A nanobody against a bacterial glutaredoxin

The chemical problem at this site is that greasy and polar groups sit side by side. Aromatic rings and a methionine lie among amides, hydroxyls, charges and stretches of bare backbone, and a binder has to cover the first kind without stranding the second away from water. Our target is a glutaredoxin from Gammaproteobacteria, and our binder is a nanobody of 120 residues. Every structure and every binding outcome you will meet here comes from computation, and none from measurement.

Here is the target: MKQYELFYFPSCPFCQFVLNELPAIDKQVSLKNIMDNFDYRNELMAGGGKTQVPCLKIINDDKTQWLYESQDIVDFLKAE

And here is the starting nanobody: EVQLVESGGGLVQPGGSLRLSCAASGFTGTFDHMAWFRQAPGKEREFVAESYRGGPPYYGASVVGRFTMSRDDSKNTVYLQMNSLRAEDTAVYYCAAGVVRGGSVSLDYWGQGTLVTVSS

Structure prediction before any mutation:
Amino acid sequence: MKQYELFYFPSCPFCQFVLNELPAIDKQVSLKNIMDNFDYRNELMAGGGKTQVPCLKIINDDKTQWLYESQDIVDFLKAE
Amino acid sequence: EVQLVESGGGLVQPGGSLRLSCAASGFTGTFDHMAWFRQAPGKEREFVAESYRGGPPYYGASVVGRFTMSRDDSKNTVYLQMNSLRAEDTAVYYCAAGVVRGGSVSLDYWGQGTLVTVSS
């Protein structure tokens, strides 16, 4: 089963766009606020390659994907 | 050369108030994202407050309801109004700033900090 983790910070309007769409999406998405925990920021840089938000980390068993861009994230989650 | 300079720190009694300022120089535009962090001796840096231009500020759980962040974009300055101060608020307070490009944000600029001491 895939796991979804959204890297974000609250004041980011692109992050809020994704967050506002989540209630209509039938997926459990864990939230990782990069302002609350610099380990999340470091994880984002190490895995995704840049500290841009919003970013969706997609975990499928031992494989991890990193998807940037708010519209692409929403489109991806709706199509799953 | 972009520089952020914090000011307004000092010694205050518990229950008191302080207003911190962070002024930017060497930047010709307006920062999109500004934030405050703090670090107490022997502790990791802790998130305090952040705001994106045009939106409401967001606060760390330890300060929500007591601290208020505001911006004056005409002066490239951000403020942190700290009310109902507690001993646990004693820390060096840092300002950070960044710009948004293409739906991404990073906090690339950091100040050197201003010390706030809350003590009887």

We number straight along each chain, without an antibody numbering scheme. Mutations are always in the binder, and each mutant is compared with the parent, meaning the best design so far.

We begin with S104Y, in CDR3. The starting design has no reliable placement on the target, so we cannot say what Ser104 touches. The S104Y variant is predicted to keep about the same affinity. It has no dependable pose either, so the added ring tells us little, and we leave it behind.

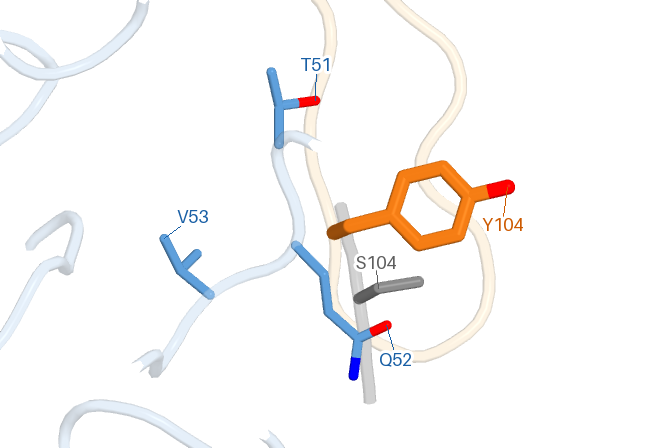
S104Y with the target's Thr51, Gln52 and Val53, showing the old side chain in gray, the new one in orange and target residues in blue. Dashes in these pictures mark polar contacts in a single prediction; the text goes by what most predictions agree on, which may be fewer bonds.

At the same serine, still without known partners, we have S104T. Once it is in the sequence, predicted affinity is essentially unchanged. Threonine keeps the hydroxyl and adds a methyl, but the placement stays uncertain and the parent stands.

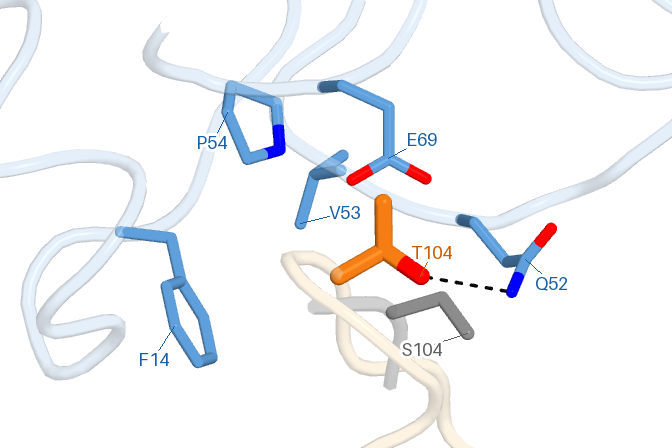
S104T with target residues Phe14, Gln52, Val53, Pro54 and Glu69.

S51A removes a hydroxyl from CDR2, where Ser51 likewise has no contacts we can trust. The modelled affinity with S51A roughly equals the parent's. The binder remains unsettled on the target, and we keep the starting sequence.

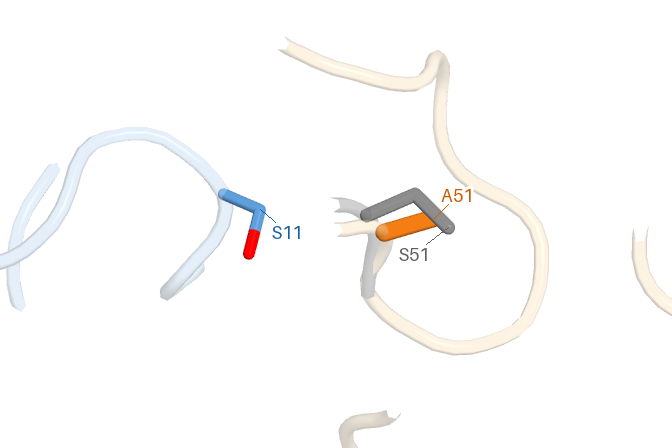
S51A with the target's Ser11.

Now take G103L+S106G, two CDR3 mutations at residues with no established contacts. Should the binder carry both, its affinity is predicted to rise, and this becomes the parent. We also get a credible pose. Leu103 lies against the target's Phe14, Glu69 and Gln71, while its backbone hydrogen-bonds to Glu69 and to the backbone of Ser70. The backbone of Gly106 bonds to the target's Gln52. Leucine may supply a hydrophobic anchor and glycine the freedom for the loop to fit, but this mutant cannot divide the credit.

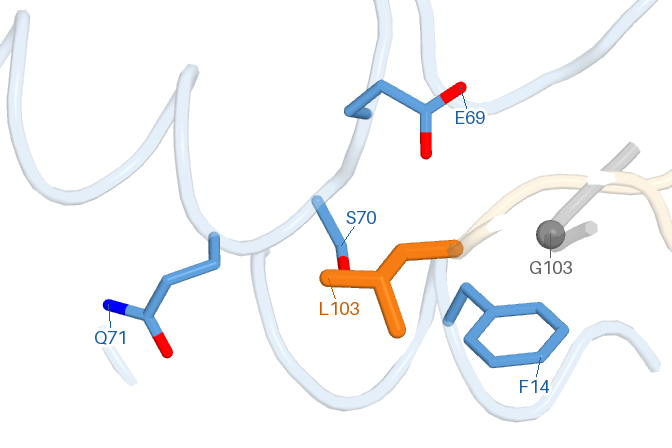
G103L with target residues Phe14, Glu69, Ser70 and Gln71.

In CDR1, His33 rests on the target's Phe9 and Met35, and H33F makes it a phenylalanine. This variant is expected to keep about the same affinity, so the parent stays. Phe33 meets the same two residues, while the binder's Leu107 loses touch with Met35. Apparently one single ring serves about as well as another here.

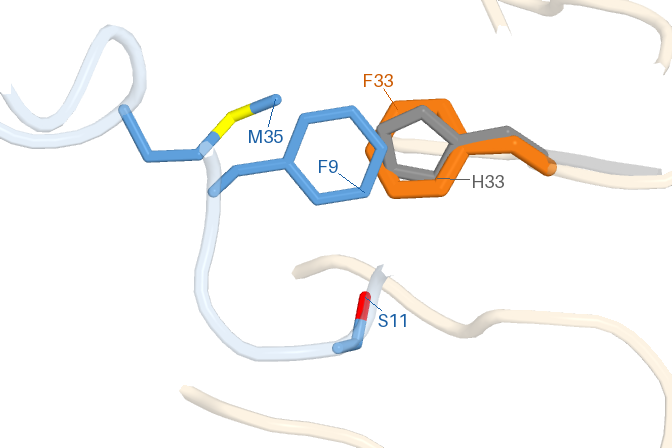
H33F with the target's Phe9, Ser11 and Met35.

Y58H changes a CDR2 tyrosine that leans on the target's Ser11. With it in the sequence, predicted affinity is higher, and we carry it forward. Yet His58 only grazes Ser11. A smaller ring may sit more comfortably beside this polar residue, but the contacts do not explain the gain.

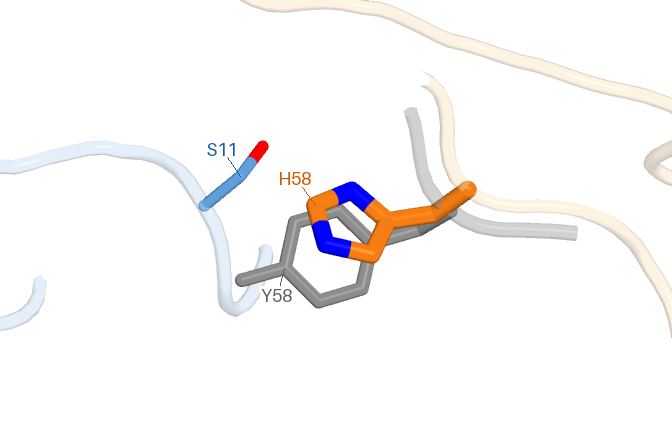
Y58H with the target's Ser11.

Back in CDR3 we have R101K+L103P. Arg101 brushes the target's Gln52 and Glu69, and Leu103 covers Phe14 and Glu69 while bonding through its backbone to Glu69 and Ser70. The computed affinity of this pair trails the parent's. Lys101 reaches only Gln52, lightly. Pro103 still meets Phe14 and Glu69, but both backbone hydrogen bonds are gone. Proline has no amide hydrogen to donate and restricts the chain, which makes it the likelier culprit, although the lysine may contribute.

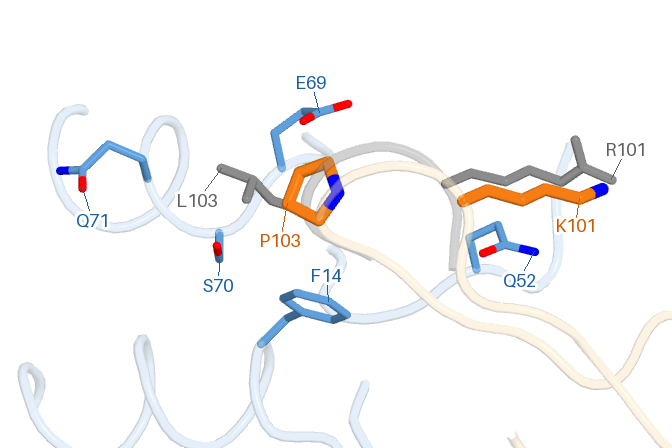
R101K+L103P with target residues Phe14, Gln52, Glu69, Ser70 and Gln71.

D108E lengthens a CDR3 aspartate that hydrogen-bonds to the target's Thr51. Should the binder carry it, affinity is expected to rise, so it joins the parent. Notice that Glu108 gives up that bond and makes only glancing contact with Gln52. Perhaps the shorter acid holds the loop in an awkward position, though the contacts alone do not account for the improvement.

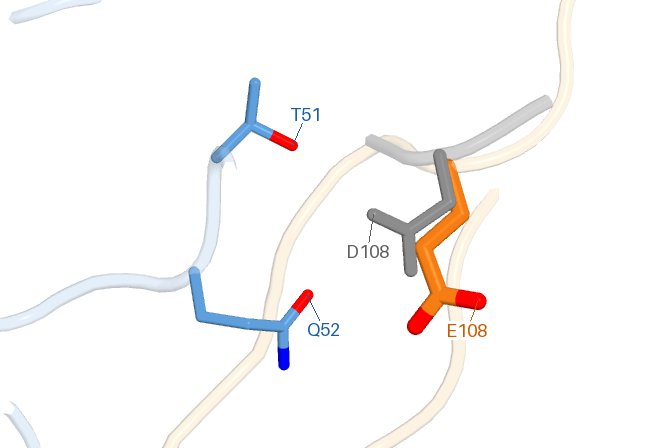
D108E with the target's Thr51 and Gln52.

Next door, L107V shortens a leucine that touches the target's Met35 and makes a backbone hydrogen bond to Arg41. The L107V variant loses affinity in the prediction. Val107 has neither contact, its backbone bonds to Thr51 instead, and the binder's framework residue Trp110 comes away from Arg41. A shorter side chain, branched at the beta carbon, probably shifts this end of the loop. We keep leucine.

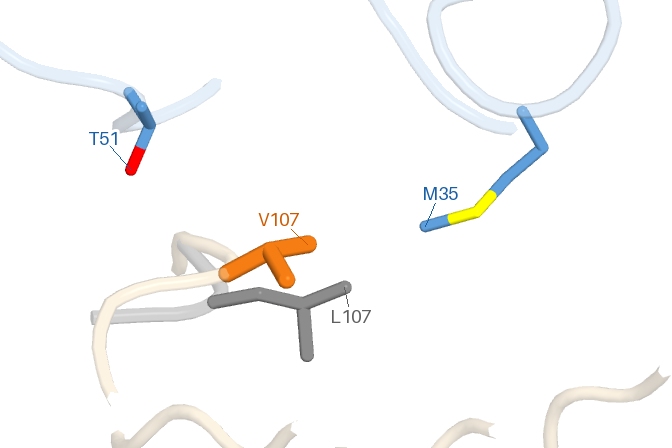
L107V with the target's Met35 and Thr51.

V100T replaces a methyl with a hydroxyl on a CDR3 valine that sits against the target's Phe14. Once it is in the sequence, modelled affinity is far lower. Thr100 has nearly the same shape and still contacts Phe14, so polarity is the likely cause. A hydroxyl pressed against a phenyl ring gives up water and gets little in return.

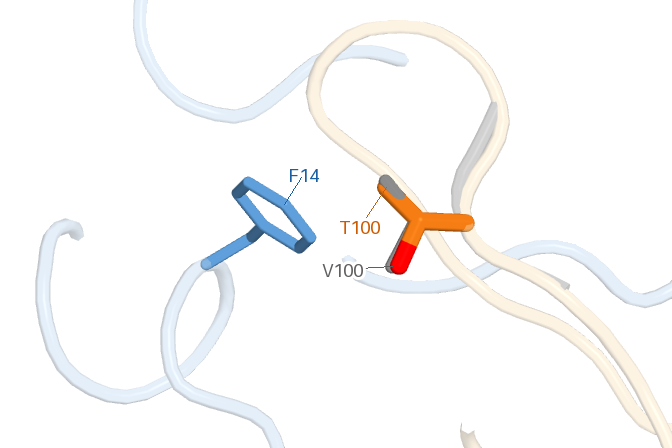
V100T with the target's Phe14.

G102S adds a side chain to a CDR3 glycine that just skims the target's Phe14 and Glu69. The affinity predicted for G102S falls short of the parent's. Ser102 does gain a hydrogen bond to Glu69, but the binder's Leu103 loses its contact with Gln71. The loop may need glycine's flexibility here to seat its neighbor, and a new hydrogen bond need not repay that cost.

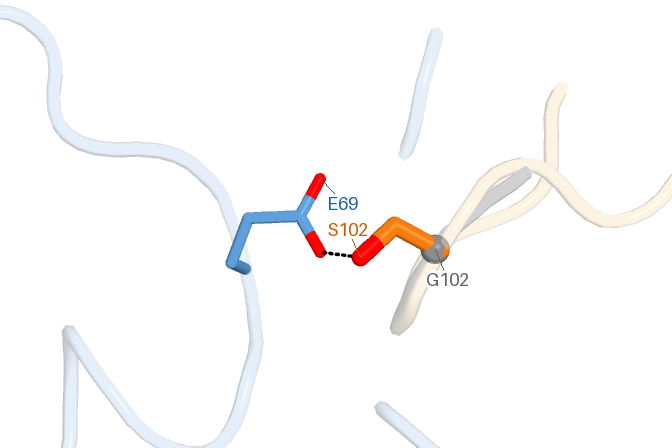
G102S with the target's Glu69.

V99F+V105I enlarges two CDR3 valines. Val99 is only marginally in contact with the target's Gln52, whereas Val105 nestles against Phe9 and Cys12 and pairs its backbone with that of Val53. Should the binder carry both mutations, its affinity is predicted to fall. The new residues make the same contacts as the old, so the extra bulk finds no new partner. Crowding is plausible, but we cannot say at which position.

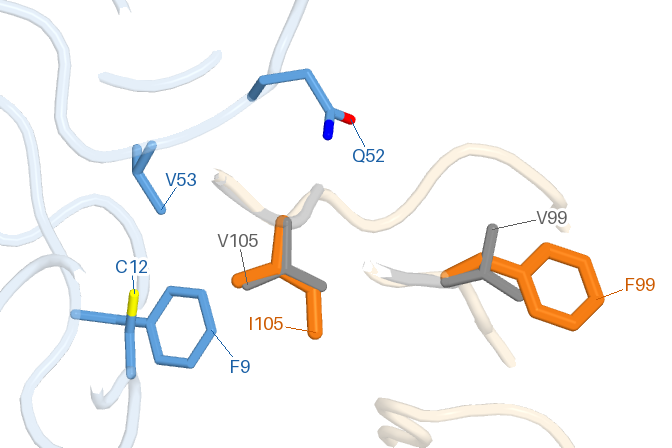
V99F+V105I with target residues Phe9, Cys12, Gln52 and Val53.

Y52S takes the ring off a CDR2 tyrosine that lies on the target's Pro13. This variant is predicted to lose a great deal of affinity. Ser52 no longer reaches Pro13 and scarcely meets Ser11. Aromatic faces pair well with proline rings, and losing that pairing probably explains the drop.

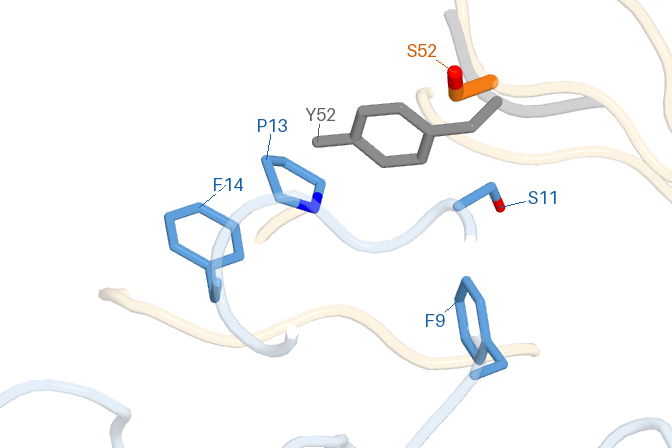
Y52S with the target's Phe9, Ser11, Pro13 and Phe14.

Y52F removes only the hydroxyl from that same tyrosine on Pro13. With it in the sequence, computed affinity is about unchanged, and the parent keeps tyrosine. Phe52 still covers Pro13, although the binder's Leu107 slips off Met35. Taken with the serine mutant, this suggests that the ring does the work and the hydroxyl is dispensable.

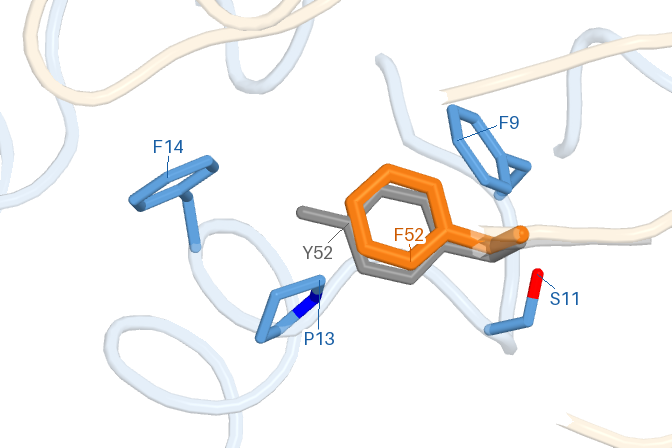
Y52F with the target's Phe9, Ser11, Pro13 and Phe14.

L103H returns us to the leucine that spans the target's Phe14, Glu69 and Gln71, with backbone bonds to Glu69 and Ser70. The predicted affinity with L103H is about equal to the parent's, and leucine stays. His103 retains just the packing on Phe14 and the backbone bond to Glu69. Those may be the contacts that matter most here, with a ring covering Phe14 about as well as leucine does.

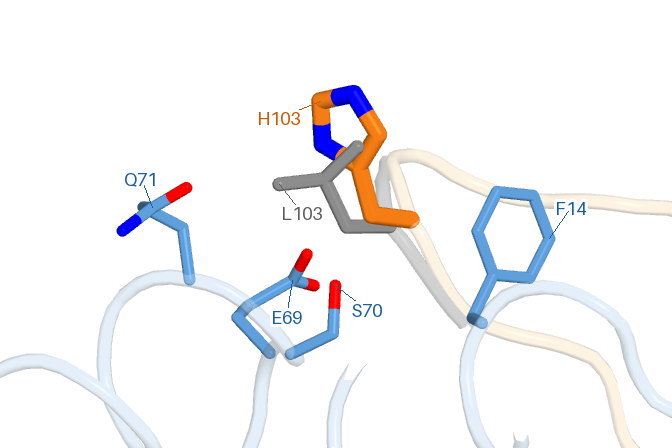
L103H with target residues Phe14, Glu69, Ser70 and Gln71.

L103G+E108D restores two starting residues, removing the leucine from Phe14, Glu69 and Gln71 and shortening the glutamate that brushes Gln52. Should the binder carry this pair, its affinity is expected to fall steeply. Gly103 keeps both backbone bonds but has no side chain to pack, and Asp108 regains its bond to Thr51. We have already seen aspartate do less well on its own. The size of this drop suggests that the missing side chain costs something too, and that backbone bonds are not enough.

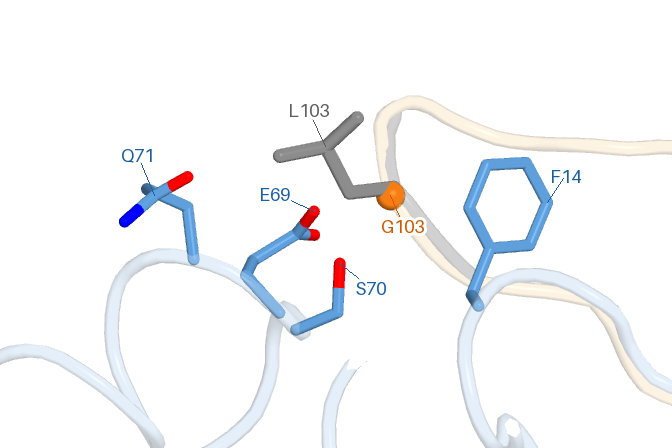
L103G with target residues Phe14, Glu69, Ser70 and Gln71.

L103I+L107I swaps two leucines for their isomer. Leu103 has the contacts we just saw, and Leu107 touches the target's Met35 and bonds through its backbone to Arg41. The double variant loses much of its modelled affinity. Ile103 packs against Phe14, Glu69, Ser70 and Gln71 and keeps the backbone bond to Glu69, but not the one to Ser70. Ile107 trades Met35 and Arg41 for a backbone bond to Thr51, just as valine did, and the binder's Tyr52 picks up Ser11. Beta branching at 107 is therefore a suspect, though either mutation could be responsible.

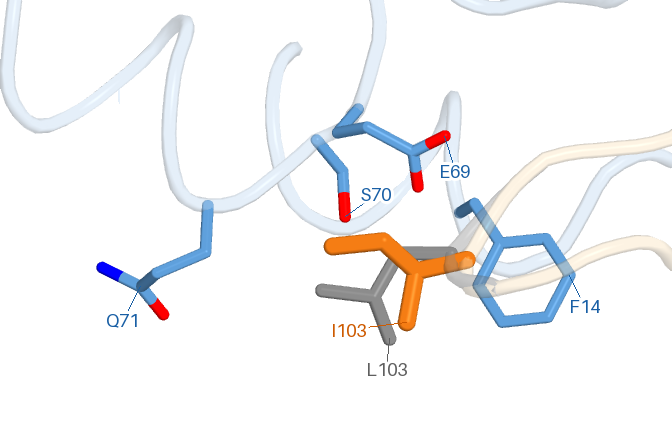
L103I with target residues Phe14, Glu69, Ser70 and Gln71.

Y52S+S104Y changes the tyrosine on the target's Pro13 together with a serine that, in this parent, hydrogen-bonds to Gln52. Once both are in the sequence, predicted affinity is much lower. The binder no longer has a trustworthy pose. Y52S alone was very costly, so we cannot tell how much the bulky Tyr104 adds, only that it brings no rescue.

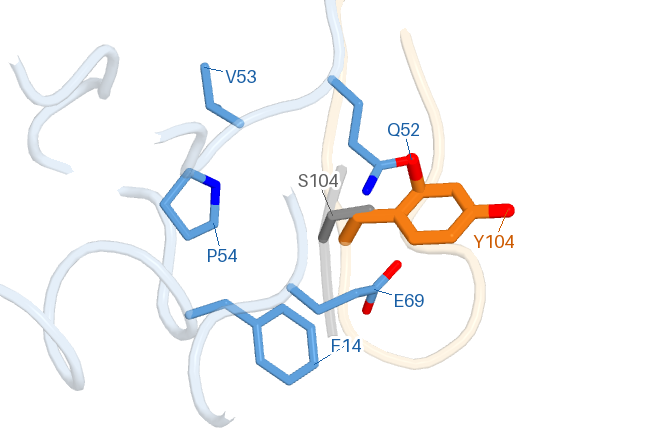
S104Y with target residues Phe14, Gln52, Val53, Pro54 and Glu69.

H33W puts a double ring in CDR1, where the present parent's His33 contacts only the target's Phe9. The predicted affinity with H33W far exceeds the parent's, and we keep it. Trp33 reaches both Phe9 and Met35, and CDR3 adjusts as well. Leu103 adds a backbone bond to Ser70, Ser104 packs against Gln52, and Val105 meets Phe14, while Gly106 loses its bond to Gln52 and Leu107 leaves Met35. Phenylalanine also touched Phe9 and Met35, in an earlier parent, without a gain, so the advantage probably lies in the broader indole surface and the way it seats the binder.

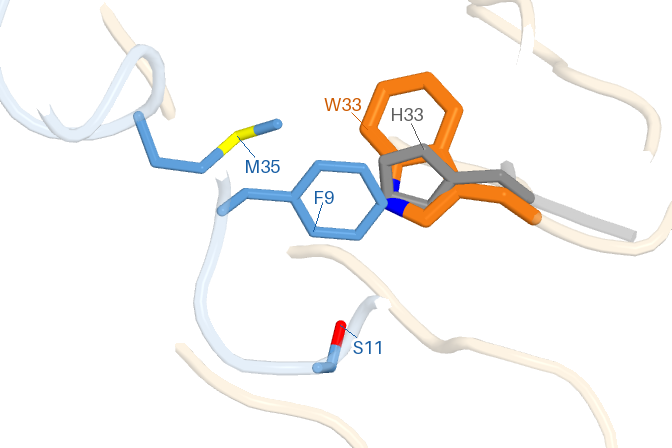
H33W with the target's Phe9, Ser11 and Met35.

That makes our best design the one carrying H33W+Y58H+G103L+S106G+D108E. It has a confidently modelled interface and is predicted to bind far better than the start.

Here is its sequence: EVQLVESGGGLVQPGGSLRLSCAASGFTGTFDWMAWFRQAPGKEREFVAESYRGGPPHYGASVVGRFTMSRDDSKNTVYLQMNSLRAEDTAVYYCAAGVVRGLSVGLEYWGQGTLVTVSS

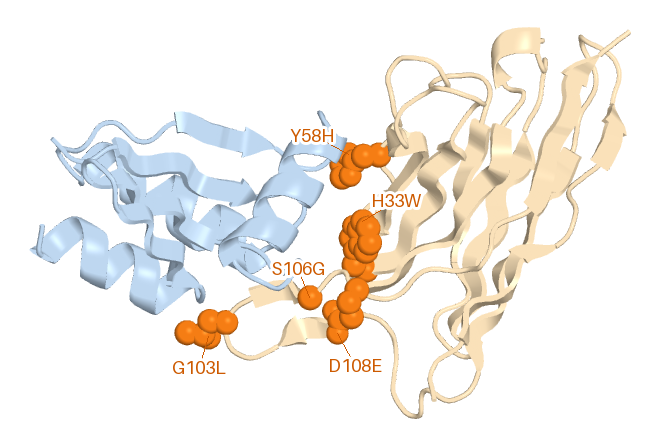
The whole final complex, with the target in pale blue, the binder in pale orange and the side chains that differ from the start as orange spheres.

So what does this target want from a binder? The predictions favor broad nonpolar cover over its exposed rings. That means tryptophan at binder position 33 for Phe9 and Met35, tyrosine or phenylalanine at 52 for Pro13, and valine at 100 for Phe14. Position 103 needs enough side chain to cover Phe14, with leucine or histidine serving, and a backbone able to bond to Glu69. Val105 fits against Phe9, Cys12 and Phe14 and pairs with the backbone of Val53, while Leu107 meets Phe9 and bonds through its backbone to Arg41 and Thr51. Around these, the predictions favor glycine at 102, histidine at 58 and glutamate at 108, the latter two for unclear reasons. Gly106 is retained but was never tested alone.

Other contacts were never varied. The binder's Glu50 hydrogen-bonds to Ser11, and its framework residues Phe37, Arg45, Phe47 and Trp110 together cover the target's Met35, Phe38 and Arg41. Its Glu44 sits near the like charge of the target's Asp39, a possible liability.

The predictions argue against a hydroxyl at 100, losing the ring at 52, serine at 102 and beta branching at 107. On the weaker evidence of double mutants, they also disfavor proline, glycine or isoleucine at 103 and added bulk at 99 and 105. Above all, they favor well-fitted packing and a CDR3 backbone free to reach its partners over simply adding side-chain hydrogen bonds.